The target was a calcium-binding protein from Actinobacillus pleuropneumoniae, or possibly one domain of it. Its site comprised two helical stretches and the loop between them. The binder was an antibody Fv, numbered here sequentially along each chain. All structures and changes in binding were computed, not measured.

Target sequence: VTIKSFYNHVDYQFDKLEFADRSITRDELGKQGMALFGTDGDDNINDWGRNSVIDAGAGNDTVNGGNGDDTLIGGTGNDILKGSYGADTYIFSKGHGQDIVYEDTNNDNRARDIDTLKFTDINLSELWFSRENNDLIIKSLLSEDKVTVQNWYSHQDHKIENIRLSNEQTLVSTQVEKMVESMAGFAQKHGGEISLVSPEEVKQYINSLTAAL

Starting Fv: VH: DVQLQESGPSLVKPSQTLSLTCSVTGDSEDDDSLSWIRKFPGNRLEYMGYVNYRGSYRYNPSLKSRISITRDTSKNQYYLDLNSVTTEDTATYYCANIGDDYWGQGTLVTVSA VL: DIVLTQSPATLSVTPGNSVSLSCRASQSIIVNLHWYQQKSHESPRLLIKYAKLSISGIPSRFSGSGSGTDFTLSINSVETEDFGMYFCQQFFDFPDTFGGGTKLEIK

Predicted starting complex, target first:
């Protein structure tokens, strides 16, 4: 079941959907999952279903997946994605802009939830990892695209466990921390600013770093 | 190409301030940044600190408040001041670009009474 | 501070033979290590970046390997111009630190 253009400022509260030939209860809809689509404008999408796929579209969107194992796609624009409960997957692709992934939990269920940040078309060699205050910054070397994982450093439970690249390589949080620290040393050797470094030198360094993880 | 040259006194008395200048010539993407490194007798190297292109600096904690690294971008010159020197500060002093690929020739500074 | 231990302190070699110089870090520095050569009365010269990356103008007989805590500089077929001091430098955790050096000398 697909519901489009309904989720601009929606707090979703019905018991069932009725069709000419059958009905689906709210519980059945949550179990089957939903495909939810935003508009080209700024949307605020709050979902209560389980295992939903949410594509917020263009615009600067705010998405809350709620319960269940959700797939969150911000689309173009600068988006805020909150998976909340469940093992959620955040989808990021070239051109998706500057997005924030917000991890917020203080309960035991978070220790068992394995969230994934997936880069569908971006290789590890195209990404730069850094720390700003308590946030992890994952920036494209080829564009202005950026993912901020908010509060990554505030508590161990705020870390996204898996970062998956286009070649299906997955980095766990301890490998990400090694990359952040090594890349800080590299940046120091270039005055703190890698944008002026030869692209070939940066690529060679990243390849050597990833081979050593 | 970048060329770096250290200049300053070769002899300094204890308790005085050691002041060195690094003059940078040629073109470099690191025009506004520089490192100071020293080599003690016995071949021990110590990274003293740097200034980056934004004017931010970082000093080796072993030198605490004794060290100051400054720059004059209009002259393309960088300065090292080391206060309250002792004979333990006798070393060859090098400036280098912040990536450490280009080093000056070094200048030996002896601290003695 | 991260301590770099270089061994051996002195390495005697006949020109034409190959050698390996060791640098060990007190904690993992992953690949954040440079190798330098310093000949008598000269400034240090960067030989190898980031543990194993080659540098234009450095003879191909110099190569680097290792990651984490154990690093090696290899010199294939040592030439008379190669004698001098060799240093490693880490830049994983500030302040940068250097190893104590290995003196390469003629046997």
């Amino acid at each position: 079941v697909t519901i489009k253009s309904f989720y601009n400022h929606v707090d979703y509260q019905f018991d069932k959907l009725e069709f000419a030939d059958r009905s689906i209860t709210r519980d059945e809809l949550g179990k089957q999952g939903m495909a939810l689509f935003g508009t080209d404008g700024d949307d605020n999408i709050n979902d209560w279903g389980r295992n939903s796929v949410i594509d917020a579209g263009a615009g600067n969107d705010t998405v809350n997946g709620g319960n269940g194992d959700d797939t969150l796609i911000g689309g173009t624009g600068n988006d805020i994605l909150k998976g909340s409960y469940g093992a959620d997957t955040y989808i990021f692709s070239k051109g998706h802009g500057q997005d924030i992934v917000y991890e917020d939990t203080n309960n035991d269920n978070r220790a068992r939830d394995i969230d994934t940040l997936k880069f569908t078309d971006i290789n590890l060699s195209e990404l730069w990892f850094s720390r700003e205050n308590n946030d992890l910054i994952i920036k494209s070397l080829l564009s202005e695209d950026k993912v901020t994982v908010q509060n990554w450093y505030s508590h161990q439970d705020h870390k996204i466990e898996n970062i998956r690249l286009s070649n299906e390589q997955t980095l766990v949080s301890t490998q990400v921390e090694k990359m952040v620290e090594s890349m800080a040393g590299f940046a120091q050797k270039h005055g703190g600013e890698i944008s002026l470094v030869s692209p070939e030198e940066v690529k060679q360094y990243i390849n050597s770093l990833t081979a050593a993880l | 190409d970048v060329q770096l040259q250290e200049s300053g006194p070769s002899l300094v008395k204890p308790s005085q301030t050691l002041s060195l200048t690094c003059s940078v010539t040629g073109d470099s993407e690191d025009d506004d940044s520089l490192s100071w490194i020293r080599k003690f007798p016995g071949n021990r190297l110590e990274y003293m600190g740097y200034v980056n292109y934004r004017g931010s600096y970082r000093y080796n904690p072993s030198l605490k408040s004794r060290i100051s690294i400054t720059r004059d971008t209009s002259k393309n010159q960088y300065y090292l001041d080391l206060n309250s020197v002792t004979t333990e500060d006798t070393a060859t002093y090098y400036c280098a670009n912040i990536g450490d690929d280009y080093w000056g020739q070094g200048t030996l500074v002896t601290v003695s009474a | 501070d991260i301590v770099l231990t270089q061994s051996p302190a002195t390495l005697s070699v006949t020109p034409g033979n190959s050698v390996s110089l060791s640098c060990r870090a007190s904690q993992s520095i992953i690949v954040n290590l440079h190798w330098y050569q310093q000949k008598s009365h000269e400034s240090p010269r960067l030989l190898i970046k980031y543990a194993k990356l080659s540098i234009s103008g450095i003879p191909s007989r110099f190569s680097g390997s290792g990651s984490g805590t154990d690093f090696t500089l290899s010199i294939n077929s040592v030439e008379t111009e190669d004698f001098g001091m060799y240093f490693c430098q880490q830049f994983f955790d500030f302040p940068d630190t250097f190893g104590g050096g290995t003196k390469l000398e003629i046997k």

Initially, the light chain lay against the target's helices, around Ser182, Phe186 and Tyr205, while the heavy chain reached the loop at His190, Gly191 and Glu193. Both chains contacted target Lys189.

Predicted binding under heavy-chain G99Q was severely impaired. Gly99, in CDR-H3, had made a backbone hydrogen bond with target Lys189, whereas the mutant had no reliable pose. Glutamine was probably too long for so close an approach.

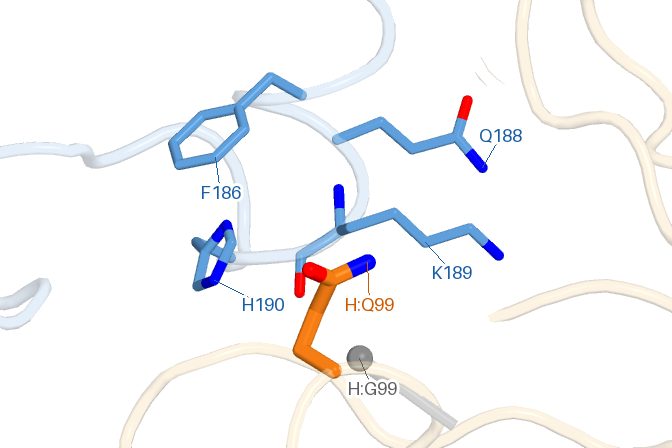
Heavy-chain G99Q near target Lys189 and His190, with the old side chain gray, the new one orange and target residues blue. Each close-up shows one of several predicted models, with close polar atoms joined by dashes; the discussion ignores those that don't recur across predictions.

Light-chain F91Y with F94H greatly compromised predicted affinity. In CDR-L3, Phe91 had rested on target Gly185 and Lys189, and Phe94 had grazed Gln188. The mutant could not be placed with confidence. Added polarity may have been costly, but the swaps were not tested separately.

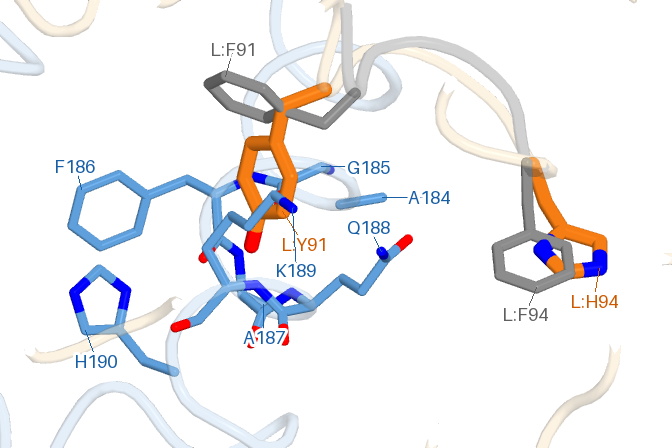
Light-chain F91Y and F94H near target Gly185, Gln188 and Lys189.

Light-chain V31F sent predicted binding sharply downward. Val31, in CDR-L1, had made a hydrophobic contact with target Leu209. No dependable pose emerged with phenylalanine, suggesting too little room for a ring.

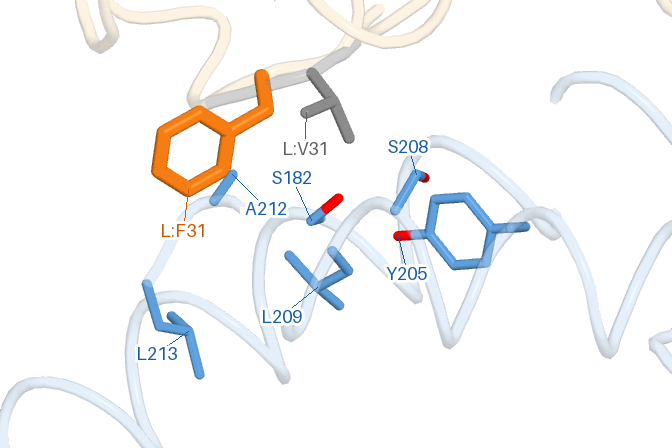
Light-chain V31F near target Tyr205 and Leu209.

According to the structural model, heavy-chain S33T with G99S increased binding. In CDR-H1, Thr33 brushed target His190 and Gly191, where serine had made no steady contact. Ser99 exchanged glycine's bond to Lys189 for a hydrogen bond to His190. The pose shifted, with heavy-chain Arg58 gaining a hydrogen bond to target Gln188 and heavy-chain Tyr53 losing its bond to Glu193. Neither swap could be credited alone, and both were carried forward in the current lead.

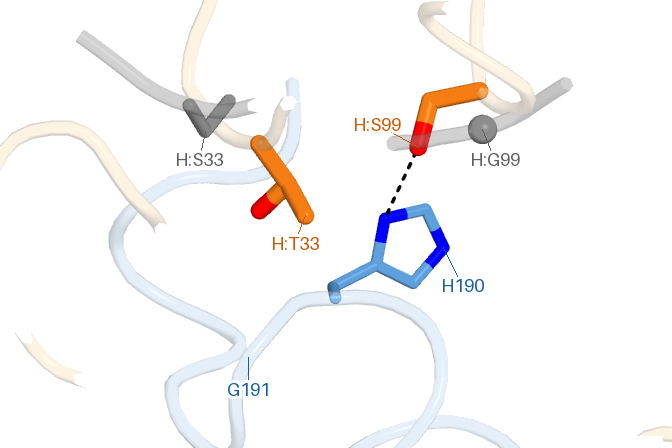
Heavy-chain S33T and G99S near target His190 and Gly191.

With heavy-chain D32P and T33V, the modelled complex weakened greatly. Asp32 had lightly touched target Leu196, and Thr33 had skimmed His190 and Gly191, but the mutant's placement was uncertain. Proline restricts the backbone and valine lacks threonine's hydroxyl, so either could have been responsible.

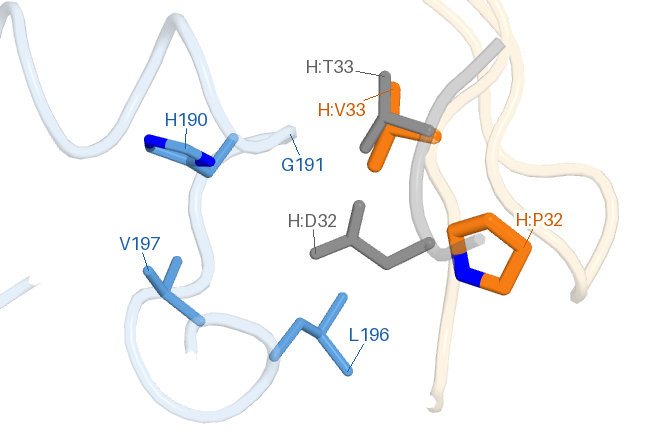
Heavy-chain D32P and T33V near target His190, Gly191 and Leu196.

For heavy-chain I98S, the predicted change in binding was a large increase. Ile98 had made only marginal contact with target Lys189, whereas Ser98 packed against His190 and hydrogen-bonded to it, a bond that Ser99 gave up. Heavy-chain Thr33 gained a hydrogen bond to the His190 backbone, and heavy-chain Tyr50 one to Gln188, although the light chain lost bonds to Gln188 and Gln204. A small polar side chain apparently let the target loop settle closer. This mutant became the current lead.

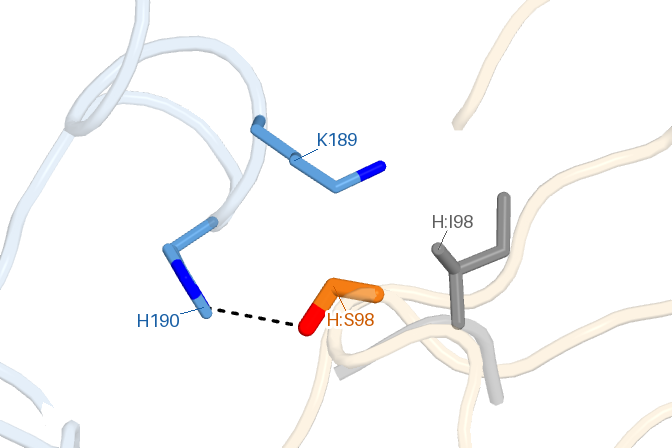
Heavy-chain I98S near target Lys189 and His190.

Predicted binding under heavy-chain L34V was essentially preserved. Neither side chain at this CDR-H1 position steadily touched the target. Heavy-chain Ser98 traded its hydrogen bond to His190 for one to the Lys189 backbone, and heavy-chain Asp100 lost its salt bridge to Lys189, with little net effect. The swap was not kept.

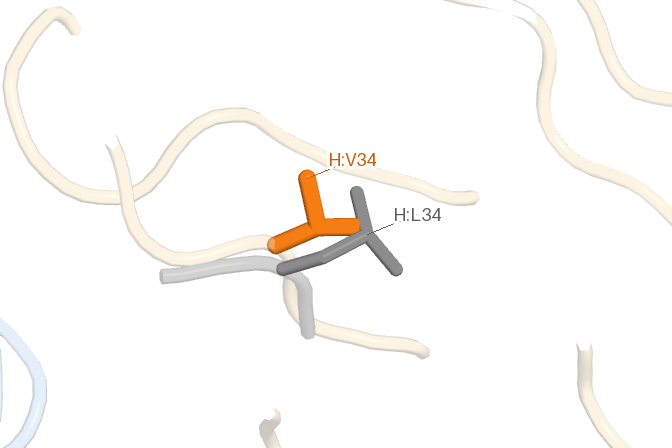
Heavy-chain L34V, with no target residue close enough to be drawn.

Heavy-chain D100N with light-chain N32R severely reduced expected affinity. Asp100 had paired its charge with target Lys189, while Asn32 had hydrogen-bonded to the side chain and backbone of target Ser182. The mutant, lacking both that charge and that compact amide, had no trustworthy pose.

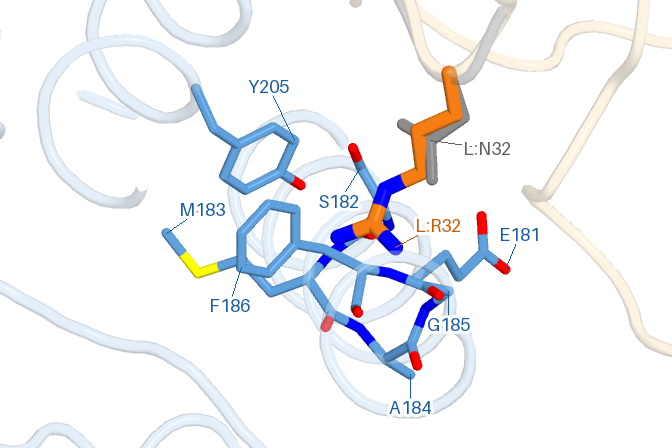
Light-chain N32R, from the mutant also carrying heavy-chain D100N, near target Ser182 and Phe186.

Light-chain N32R alone also drove predicted binding far downward. The close fit of Asn32 to target Ser182 again gave way to an unresolved pose, plausibly because arginine was too long to bond against the helix in the same way. This swap sufficed for a large loss, leaving the effect of heavy-chain D100N unknown.

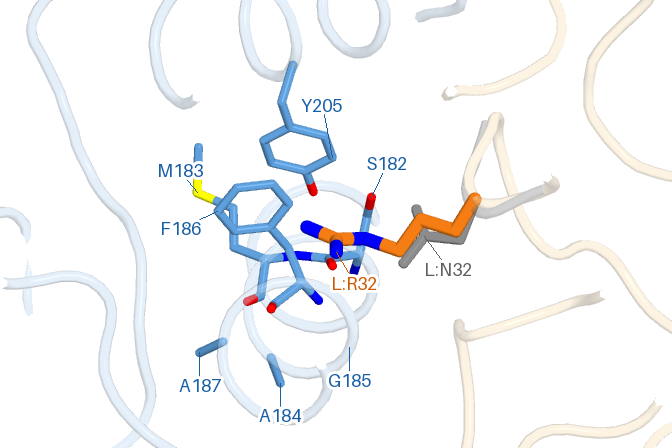
Light-chain N32R near target Ser182, Gly185 and Phe186.

In the model, heavy-chain Y50H with light-chain L53Q left binding about the same. In CDR-H2, His50 only brushed target Gln188 and Gly191, losing tyrosine's packing and its hydrogen bond to Gln188. In CDR-L2, Gln53 kept leucine's contact with target Gln204 and added Ser208, to which light-chain Tyr50 gained a backbone hydrogen bond. Losses and gains may have cancelled, and neither swap was retained.

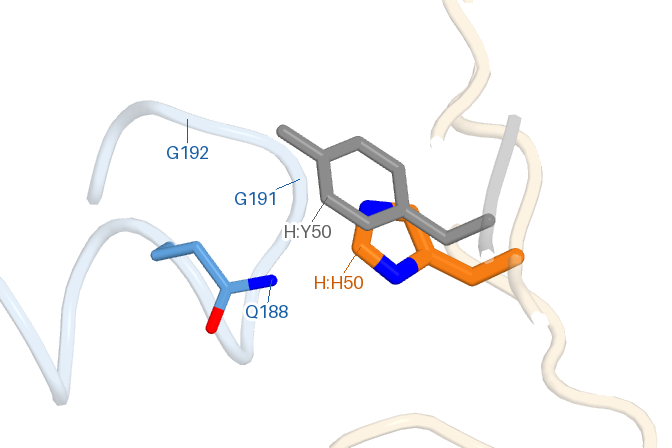
Heavy-chain Y50H near target Gln188 and Gly191.

Owing to light-chain F92W, the predicted complex weakened. Tryptophan lay against target Glu181 and Ser182 as phenylalanine had, but heavy-chain Tyr50 and light-chain Phe94 lost their packing on Gln188. The larger ring may have nudged the Fv away from that residue.

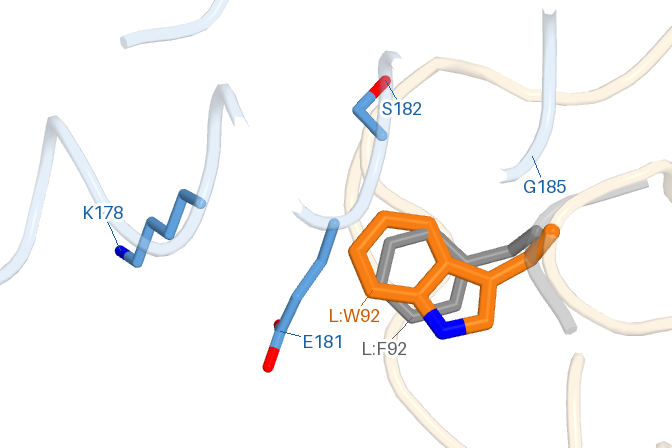
Light-chain F92W near target Glu181 and Ser182.

Heavy-chain D32K brought an increase in computed binding. Asp32 had barely reached target His190, whereas Lys32 packed against Leu196 and formed a backbone-to-backbone hydrogen bond with it. Heavy-chain Asp30 gained a similar bond to Ser198, and heavy-chain Asn52 also met Leu196. Lysine made no salt bridge, so its long aliphatic stem may have mattered more than its charge. This mutant became the current lead.

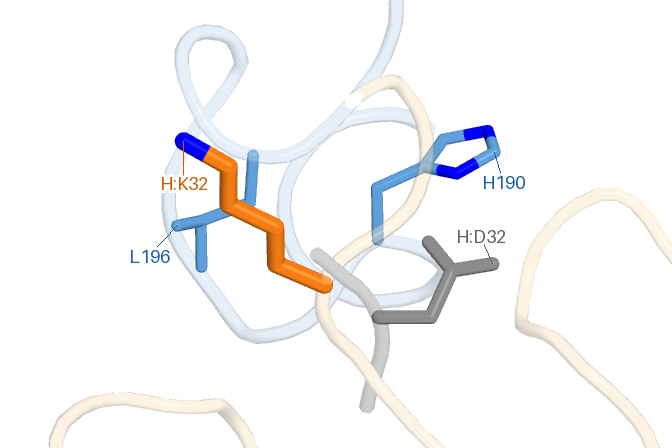
Heavy-chain D32K near target His190 and Leu196.

Predicted binding under light-chain V31Y with Q89Y was heavily impaired. Val31 had rested on target Leu209, and Gln89 had grazed Lys189, but no credible pose was found for the mutant. The result echoed V31F and was consistent with crowding at position 31, although Tyr89 may have contributed.

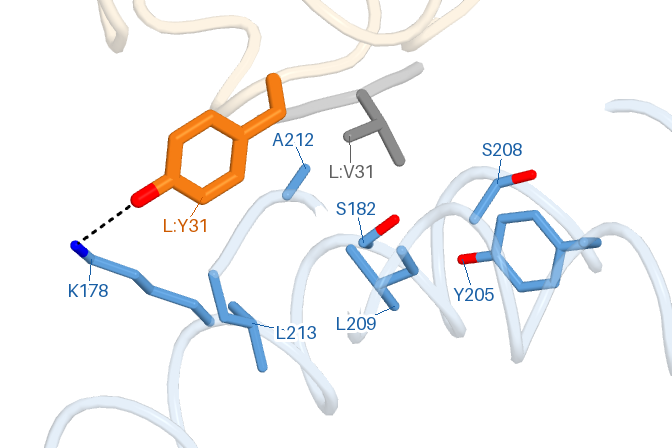
Light-chain V31Y, from the mutant also carrying Q89Y, near target Tyr205 and Leu209.

Heavy-chain T33L with light-chain K49Y greatly lowered predicted affinity. Leu33 lacked threonine's hydrogen bond to the target His190 backbone and only skimmed the loop. In the framework, Tyr49 replaced lysine's salt bridge to target Glu201 with a hydrogen bond to Gln204. The heavy chain's backbone bonds to Leu196 and Ser198 also disappeared, and a new salt bridge from light-chain Asp96 to Lys189 evidently did not compensate. The loss could not be assigned to either swap alone.

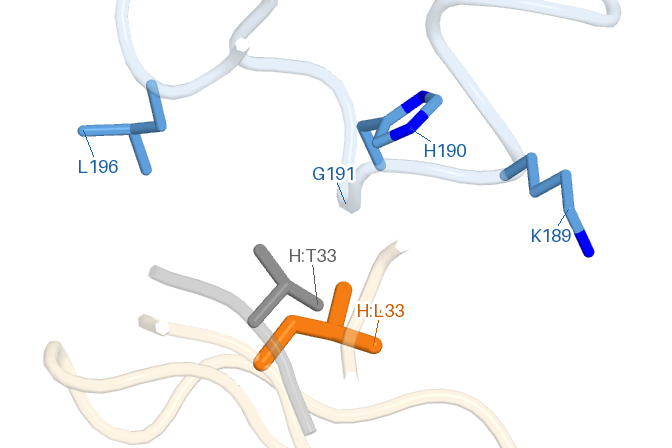
Heavy-chain T33L, from the mutant also carrying light-chain K49Y, near target His190, Gly191 and Leu196.

The best design overall carried heavy-chain D32K, S33T, I98S and G99S with the original light chain. Its interface was modelled with confidence, and it was predicted to bind far better than the starting Fv.

Final Fv: VH: DVQLQESGPSLVKPSQTLSLTCSVTGDSEDDKTLSWIRKFPGNRLEYMGYVNYRGSYRYNPSLKSRISITRDTSKNQYYLDLNSVTTEDTATYYCANSSDDYWGQGTLVTVSA VL: DIVLTQSPATLSVTPGNSVSLSCRASQSIIVNLHWYQQKSHESPRLLIKYAKLSISGIPSRFSGSGSGTDFTLSINSVETEDFGMYFCQQFFDFPDTFGGGTKLEIK

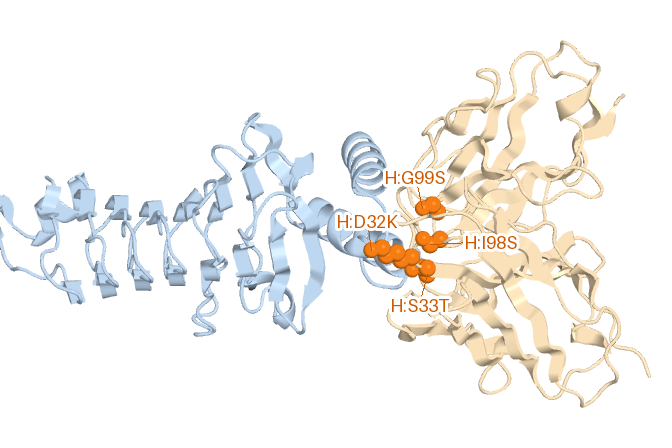
The final complex, with the target pale blue, the binder pale orange and side chains that differ from the start as orange spheres.

At the target's loop, the predictions favored small hydroxyl-bearing side chains near His190, most clearly serine at heavy-chain 98, accompanied by Thr33 and Ser99. They also favored heavy-chain Lys32 against Leu196, with CDR-H1 pairing along the target backbone. On the helices, they favored compact light-chain Val31 against Leu209, hydrogen-bonding Asn32 against Ser182, and phenylalanine over tryptophan at position 92. The best model also kept light-chain Tyr50 and Phe91 on Phe186, and salt bridges from heavy-chain Asp100 to Lys189, heavy-chain Arg54 to Glu193 and light-chain Lys49 to Glu201, though their individual worth was not established. The clearest thing to avoid was added bulk at close contacts, particularly light-chain 31 and 32 and heavy-chain 99.